# Fitting an antibody Fv to an acyl carrier protein

A helical glutamate, set between two other glutamates and close to a leucine and a phenylalanine, marks this site on an acyl carrier protein from Alphaproteobacteria. A binder here meets charge and hydrocarbon side by side.

Target sequence: MAIADVNDILFKLSGIAAEHFGVAGLQLRESTTAADVPGWDSIAHIQLMLRVEEEFGIRFKTVEIGGVQNVGELARRVMDHLRQ

Starting Fv: VH: EVQLQESGPSLVKPSQTLSLTCSVTGDSVSSNLWSWIRKFPGNKLEYMGYIEVVGDTVYHPSLKSRISITRDTSKNQHYLQLSSVTTEDTATYYCANGPLKYWGEGTLVTVSA VL: DIVLTQSPATLSVTPGDSVSLSCRASQSVELRFHWYQQKSHESPRLLIKYATQRDSGIPSRFSGSGSGTDFTLSINSVETEDFGMYFCQQTYSQPKTFGGGTKLEIK

In silico complex, binder last:
Amino acid sequence: MAIADVNDILFKLSGIAAEHFGVAGLQLRESTTAADVPGWDSIAHIQLMLRVEEEFGIRFKTVEIGGVQNVGELARRVMDHLRQ
Amino acid sequence: EVQLQESGPSLVKPSQTLSLTCSVTGDSVSSNLWSWIRKFPGNKLEYMGYIEVVGDTVYHPSLKSRISITRDTSKNQHYLQLSSVTTEDTATYYCANGPLKYWGEGTLVTVSA
Amino acid sequence: DIVLTQSPATLSVTPGDSVSLSCRASQSVELRFHWYQQKSHESPRLLIKYATQRDSGIPSRFSGSGSGTDFTLSINSVETEDFGMYFCQQTYSQPKTFGGGTKLEIK
């Protein structure tokens, strides 16, 4: 699947997060926050961000790792990095 | 189920180009990162490089003048070419995805006169 | 290049023993660090990603710990299927590098 827009990224992120958090069938929305997903604590968040880096072939700045408000913001940051 | 399989010659003469193919099933070559790794005699692993979703490549600096990783989305394959080989390039060559979760079976390539 | 030093080079144990394998990085790799198993005549198998997270399907007797420069792979109650080579890897900086391996063998 070619990455064309935010929805393509959300689809891939949902698969990554389902495995990462052990939540079968997890579907992420732009409005989804860490509070909405069981097990999304600070260490799991860091590991998720590092996994997103490897799955997409990108590198987040340190401030980006801790500054994500919701999955929509995460998806847009992924998109921005892919376009650089 | 993602599966990867290396193919190519098992014997290459010094100064020739080593060419290997990785055939991918269960996933799209165009939507993921694809890597090449080799294991030398003596159990030393080397991450040779990878090709990104957008088609750009990242190579090990010691190989940069000799290595090429490419892909063919219509065949769902990606390729390794290593030019000007020497006996020190004798190794088992693996293809893998970006996170190195899925690996091919590996193929031993011997460089010998 | 970031050098990963694994110790010991060989670890001889009896099934049922608990063991720890060490990997030290020449500089901080934060959590961009992974463990692999490779049995004879097989491809490497991802065990632990991002220092502490077991990959799916990996038995709970495997655990990883550490951050920065010092990392440990622990195997609680070694089983006969666990004998083989174990490699650490960093993905913090290019080139991505592996450790030299630890051979886990039956005593």
């Amino acid at each position: 699947m070619a990455i064309a827009d935010v929805n393509d990224i959300l689809f891939k992120l949902s698969g990554i997060a389902a495995e990462h958090f052990g939540v079968a069938g997890l579907q992420l929305r732009e409005s989804t926050t860490a509070a909405d997903v069981p097990g999304w604590d600070s260490i799991a968040h860091i590991q998720l961000m590092l996994r997103v880096e490897e799955e997409f072939g990108i590198r987040f700045k340190t401030v980006e790792i801790g500054g994500v408000q919701n999955v929509g913001e995460l998806a847009r940051r992924v998109m921005d990095h892919l376009r650089q | 189920e993602v599966q990867l399989q290396e193919s190519g010659p098992s014997l290459v003469k010094p100064s020739q180009t080593l060419s290997l193919t990785c055939s991918v099933t269960g996933d799209s070559v165009s939507s993921n990162l694809w890597s090449w790794i080799r294991k030398f005699p003596g159990n030393k692993l080397e991450y040779m490089g990878y090709i990104e979703v957008v088609g750009d490549t990242v190579y090990h600096p010691s190989l940069k003048s000799r290595i090429s990783i490419t892909r063919d989305t219509s065949k769902n394959q990606h390729y390794l070419q290593l030019s000007s080989v020497t006996t020190e390039d004798t190794a088992t060559y693996y293809c893998a995805n970006g996170p190195l979760k899925y690996w091919g079976e590996g193929t031993l390539v011997t460089v010998s006169a | 290049d970031i050098v990963l030093t694994q110790s010991p080079a060989t670890l001889s144990v009896t099934p049922g023993d608990s063991v720890s394998l060490s990997c030290r990085a020449s500089q901080s790799v934060e959590l961009r660090f992974h463990w692999y198993q490779q049995k004879s005549h097989e491809s490497p198998r991802l065990l632990i990603k991002y220092a502490t997270q077991r990959d799916s399907g990996i038995p709970s007797r495997f655990s990883g710990s550490g951050s920065g420069t010092d990392f440990t792979l622990s195997i609680n109650s070694v089983e006969t299927e666990d004998f083989g080579m174990y490699f650490c890897q960093q993905t913090y900086s290019q080139p991505k590098t592996f450790g030299g391996g630890t051979k886990l063998e039956i005593k």

That glutamate is E54. Target residues carry no prefix, while binder residues carry H: or L: for the heavy or light chain, numbered sequentially along each rather than by an antibody scheme. Every structure and outcome here is a model prediction, not an experimental result.

## Round 1: H:S31L/H:N32I

The H:S31L/H:N32I variant is predicted to lose affinity relative to the starting design, the first running best. In CDR-H1, H:S31 hydrogen-bonds to the M1 backbone and, through its own backbone, to K12, which H:N32 also bonds to. Leucine makes no lasting contact, isoleucine merely rests against K12, and H:L33 loses F56 and G57. Removing polar partners from a lysine is a plausible cost, though neither substitution is isolated.

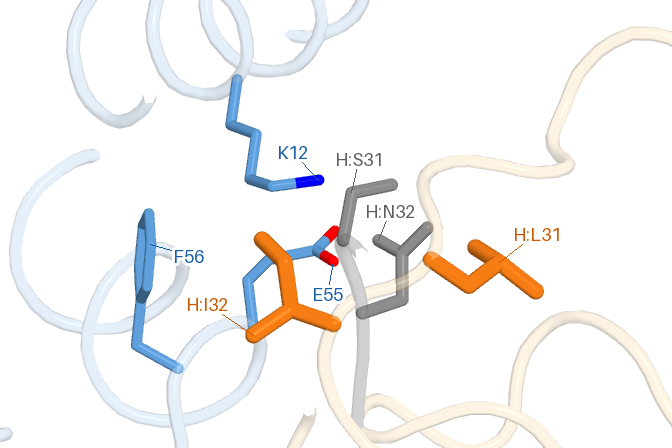
H:S31L/H:N32I near K12, E55 and F56, with the old binder laid onto the new pose, old side chains in gray, new in orange and target residues in blue. Here and below, any dashes link polar atoms that lie close in one sampled model; the text goes by what most predictions agree on, which may be fewer bonds.

## Round 2: L:T91V

The binder bearing L:T91V far outperforms the running best in predicted binding and replaces it. Both threonine and valine at this CDR-L3 position lie against E54, valine having a methyl in place of the hydroxyl. L:H34 gains a hydrogen bond to E54, while H:K101 loses its salt bridge to E19. Valine may help settle the glutamate against a polar partner, but the contacts do not readily explain so large a gain.

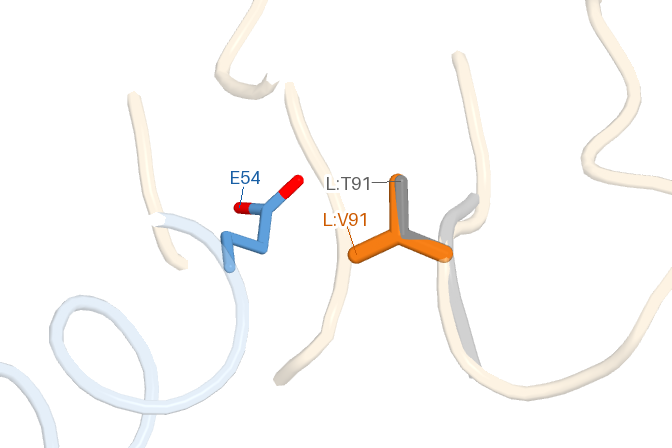
L:T91V beside E54.

## Round 3: L:L31V/L:Y50L

Consider L:L31V/L:Y50L, which greatly worsens modelled binding. In CDR-L1, L:L31 only grazes I43, I46 and L50, and valine grazes L50 alone. L:Y50, in CDR-L2, spreads over Q47, L50, R51 and E54, with a backbone hydrogen bond to Q47 and another bond to E54. Leucine retains only the packing with L50 and R51, and the bond from L:T52 to Q47 also goes. Suspicion falls on losing the tyrosine, although this pair cannot establish that.

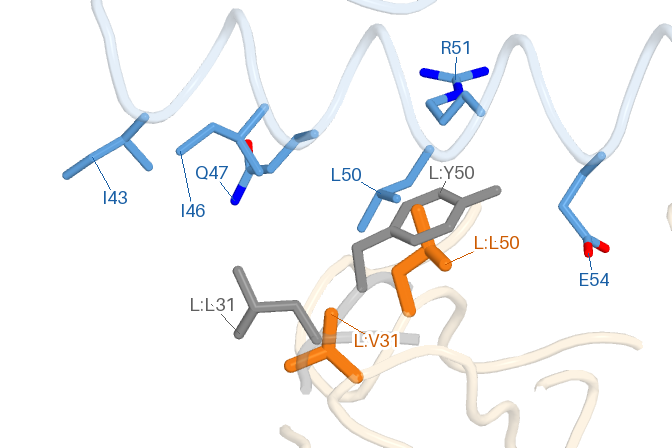
L:L31V/L:Y50L with I43, I46, Q47, L50, R51 and E54.

## Round 4: H:P99I

Scoring H:P99I suggests better binding, and it joins L:T91V in the running best. Proline in CDR-H3 touches E55, whereas isoleucine reaches both E54 and E55, and the salt bridge from H:K101 to E19 returns. Glutamate has a hydrocarbon stem beneath its charge, which a branched nonpolar side chain can cover. Releasing proline's backbone constraint may also help.

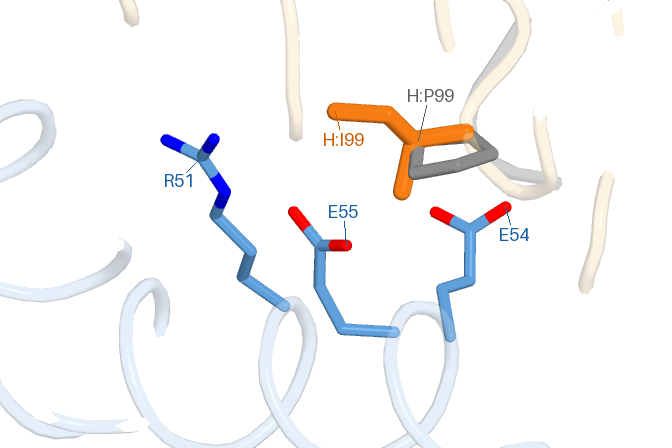
H:P99I with R51, E54 and E55.

## Round 5: L:Y50L

It seems that L:Y50L alone, placed in the running best, is highly unfavorable to predicted binding. Leucine again keeps L50 and R51 but gives up Q47 and E54. L:K96 loses a salt bridge to E54 and L:Q53 its bond to the H20 backbone, and gains such as a bridge from L:K49 to E19 do not compensate. Tyrosine probably suits this helix because it combines a broad, flat ring with a hydroxyl able to bond to a carboxylate.

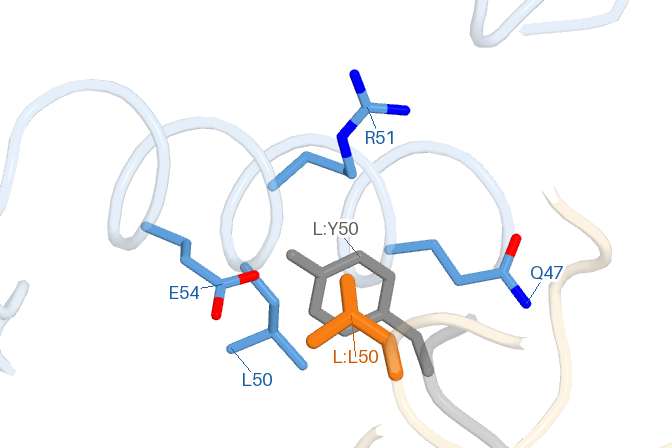
L:Y50L with Q47, L50, R51 and E54.

## Round 6: H:S31D/L:T52H

Given H:S31D/L:T52H, computed binding drops. Aspartate keeps the backbone hydrogen bond from H:31 to K12 but forms no salt bridge with it. In CDR-L2, L:T52 hydrogen-bonds to Q47, whereas the bulkier histidine only brushes Q47 and I43. That lost bond is the visible cost, although the added charge on the heavy chain could share the blame.

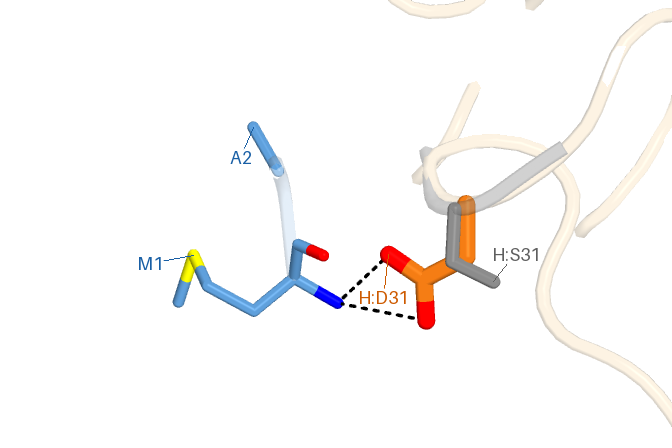
H:S31D near M1 and A2.

## Round 7: H:S31A

The H:S31A variant is expected to keep the affinity of the running best and is not adopted. The hydrogen bond to K12 survives because it uses the binder's backbone, and neighboring H:S30 gains one to the M1 backbone. The serine hydroxyl at H:31 thus appears dispensable, which need not mean that larger side chains fit.

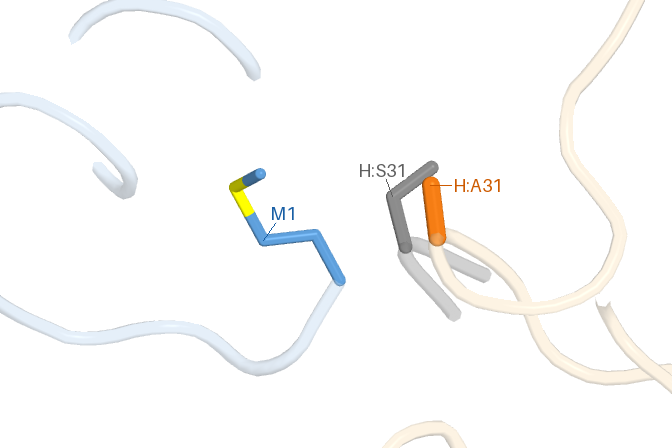
H:S31A near M1.

## Round 8: H:L33V/H:E52N

The binder bearing H:L33V/H:E52N outperforms the running best in the predictions, and both substitutions are carried forward. In CDR-H1, leucine covers F56 and G57, while the shorter valine touches only F56. In CDR-H2, glutamate scarcely reaches G57, but asparagine sits against it and hydrogen-bonds to its backbone. H:Y50 also gains G57 and H:V53 gains F56 and L82, although H:I99 loses E54.

Glycine leaves its backbone accessible, a natural partner for an amide. Valine may make room for that approach, but the credit belongs to the pair.

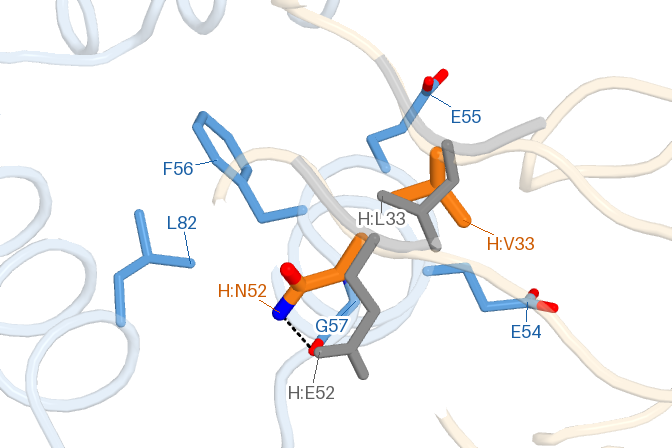
H:L33V/H:E52N with E54, E55, F56, G57 and L82.

## Round 9: H:V54Y

Consider H:V54Y, which leaves modelled binding about the same and is set aside. Valine at this CDR-H2 position touches L82, and tyrosine extends the contact to I3 and R83. The extra surface brings no evident benefit, perhaps because it lies at the rim of the site.

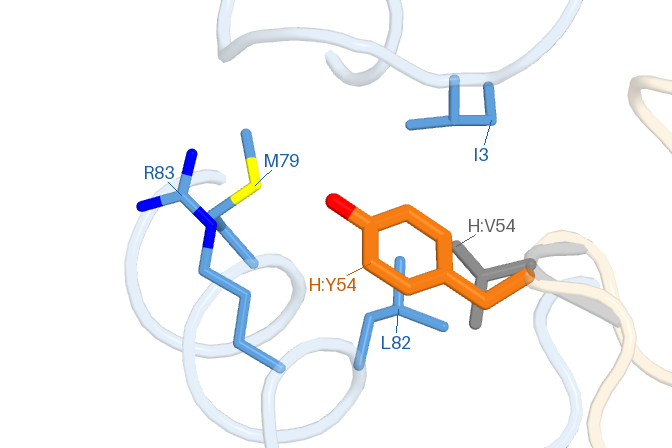
H:V54Y with I3, M79, L82 and R83.

## Round 10: H:I99M

Scoring H:I99M suggests unchanged binding, so isoleucine stays. It now lies along R51 and E55, and methionine keeps both while adding E54. Either nonpolar side chain seems able to cover the stems of these charged residues, and reaching E54 from here is not in itself an advantage.

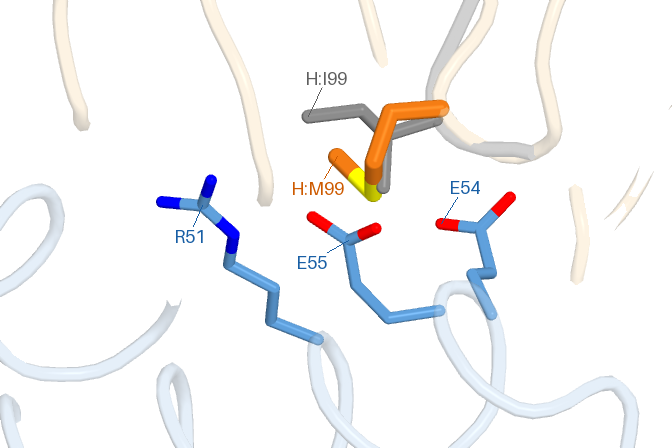
H:I99M with R51, E54 and E55.

## Round 11: L:Q53M

It seems that L:Q53M is inconsequential for predicted binding, and the running best stands. This CDR-L2 glutamine hydrogen-bonds to both the side chain and the backbone of H20. Methionine instead nestles against H20 and Q47, while L:K49 in the framework gains a salt bridge to E19. The new interactions may roughly repay the lost bonds.

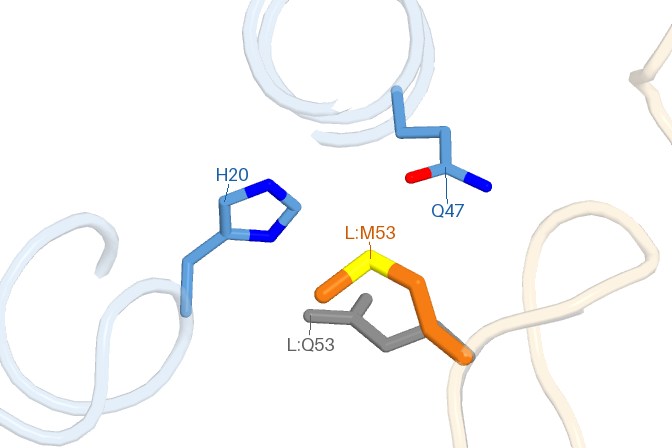
L:Q53M with H20 and Q47.

## Round 12: H:S30K/L:R32K

Given H:S30K/L:R32K, computed binding falls. In CDR-H1, lysine trades the serine's hydrogen bond to the M1 backbone for contact with A2. In CDR-L1, lysine preserves the arginine's salt bridge to E53 and its contact with L50, but no longer lies against R59, whose like charge remains close. Arginine's flat guanidinium can stack on another arginine in a way lysine cannot imitate. Either loss could account for the result.

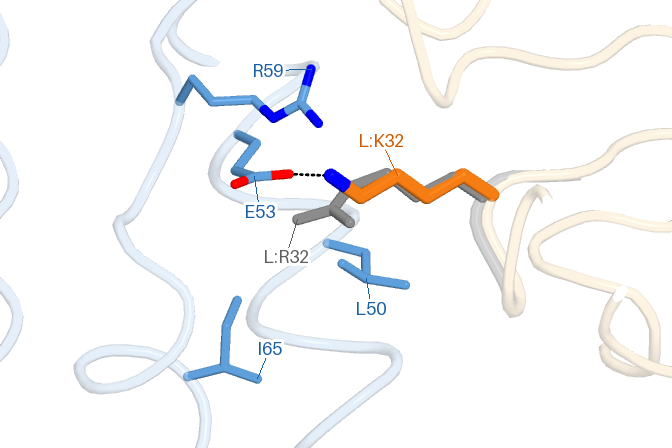
L:R32K with L50, E53, R59 and I65.

## Round 13: H:V33R

The H:V33R variant is predicted to lose affinity. Arginine abandons valine's contact with F56 for E54, forming a salt bridge and a hydrogen bond to the glutamate's backbone. Meanwhile L:K96 loses its own bridge to E54, and H:N52 loses G57 altogether. The new charge pair apparently just replaces an existing one, while the long side chain disturbs its neighbor.

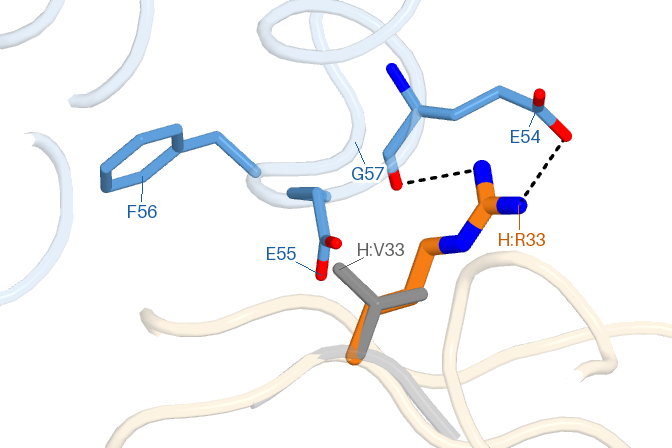
H:V33R with E54, E55, F56 and G57.

## Round 14: H:V33F

The binder bearing H:V33F falls far short of the running best in modelled binding. Where valine touches only F56, phenylalanine spans E54, E55, F56 and G57. Yet H:N52 again loses its bond and packing with G57, and H:V53 loses F56. Since a charged and an aromatic replacement disrupt the same neighbor, bulk is the likely problem: a large residue at H:33 seems to hold CDR-H2 away from the target.

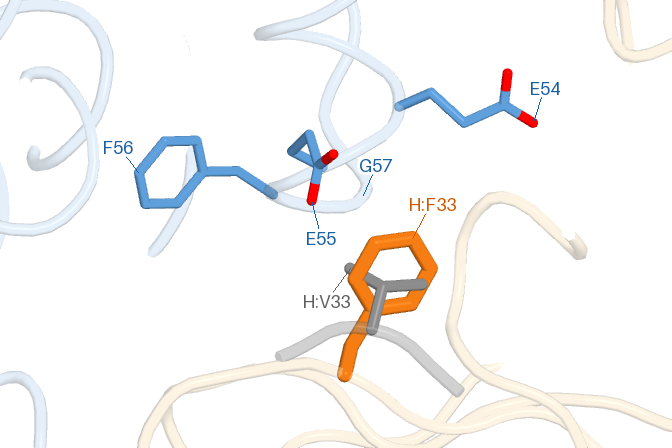
H:V33F with E54, E55, F56 and G57.

## Round 15: H:V54I/L:K96R

Consider H:V54I/L:K96R, which tends to leave predicted binding alone and is not retained. Isoleucine touches L82 as valine does, arginine in CDR-L3 maintains lysine's salt bridge to E54, and L:Y50 gains packing with E54. Each substitution conserves the chemistry of its position, which fits the level outcome.

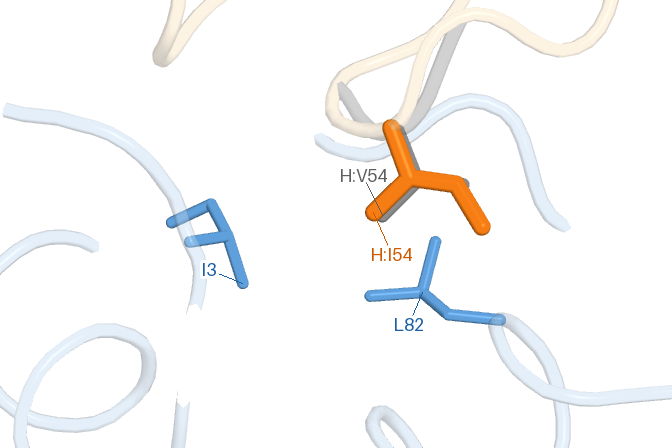
H:V54I with I3 and L82.

## Round 16: L:S56R

Scoring L:S56R suggests no real change in binding, and serine remains. Both residues at this CDR-L2 position make only glancing contact with E19. No salt bridge forms, so a nearby opposite charge seems to offer little unless it is held in place.

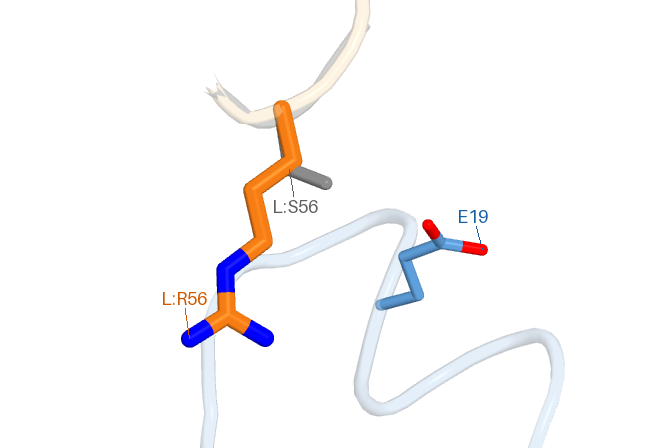
L:S56R near E19.

## What the predictions favor

The best design overall is that of round 8, carrying H:L33V/H:E52N/H:P99I/L:T91V. Its predicted binding is far better than that of the start, and its interface is modelled with confidence.

Final Fv: VH: EVQLQESGPSLVKPSQTLSLTCSVTGDSVSSNVWSWIRKFPGNKLEYMGYINVVGDTVYHPSLKSRISITRDTSKNQHYLQLSSVTTEDTATYYCANGILKYWGEGTLVTVSA VL: DIVLTQSPATLSVTPGDSVSLSCRASQSVELRFHWYQQKSHESPRLLIKYATQRDSGIPSRFSGSGSGTDFTLSINSVETEDFGMYFCQQVYSQPKTFGGGTKLEIK

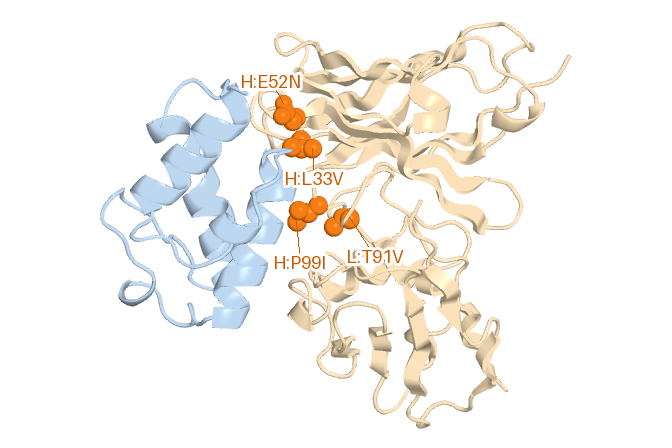
The final complex, with the target in pale blue, the binder in pale orange and side chains that differ from the start as orange spheres.

Around E54, the predictions favor a division of labor: valine at L:91 for nonpolar contact, L:H34 for a hydrogen bond and a cation at L:96. Tyrosine at L:50 bonds to the same glutamate while covering Q47, L50 and R51, and isoleucine or methionine at H:99 suits the stems of R51 and E55.

At F56 and G57, they favor a small nonpolar residue at H:33 paired with asparagine at H:52, with H:V53 resting on I3, F56 and L82. They also support keeping H:N32 for K12, H:S30 for M1, L:T52 for Q47 and L:R32 for E53 and R59, though these are changed only in pairs. H:54, L:53 and L:56 tolerate the alternatives tried, and H:31 accepts alanine.

The clearest things to avoid are leucine in place of L:Y50 and bulk at H:33. On this surface, an added contact or charge is not expected to help when it costs a neighbor its hold on the target.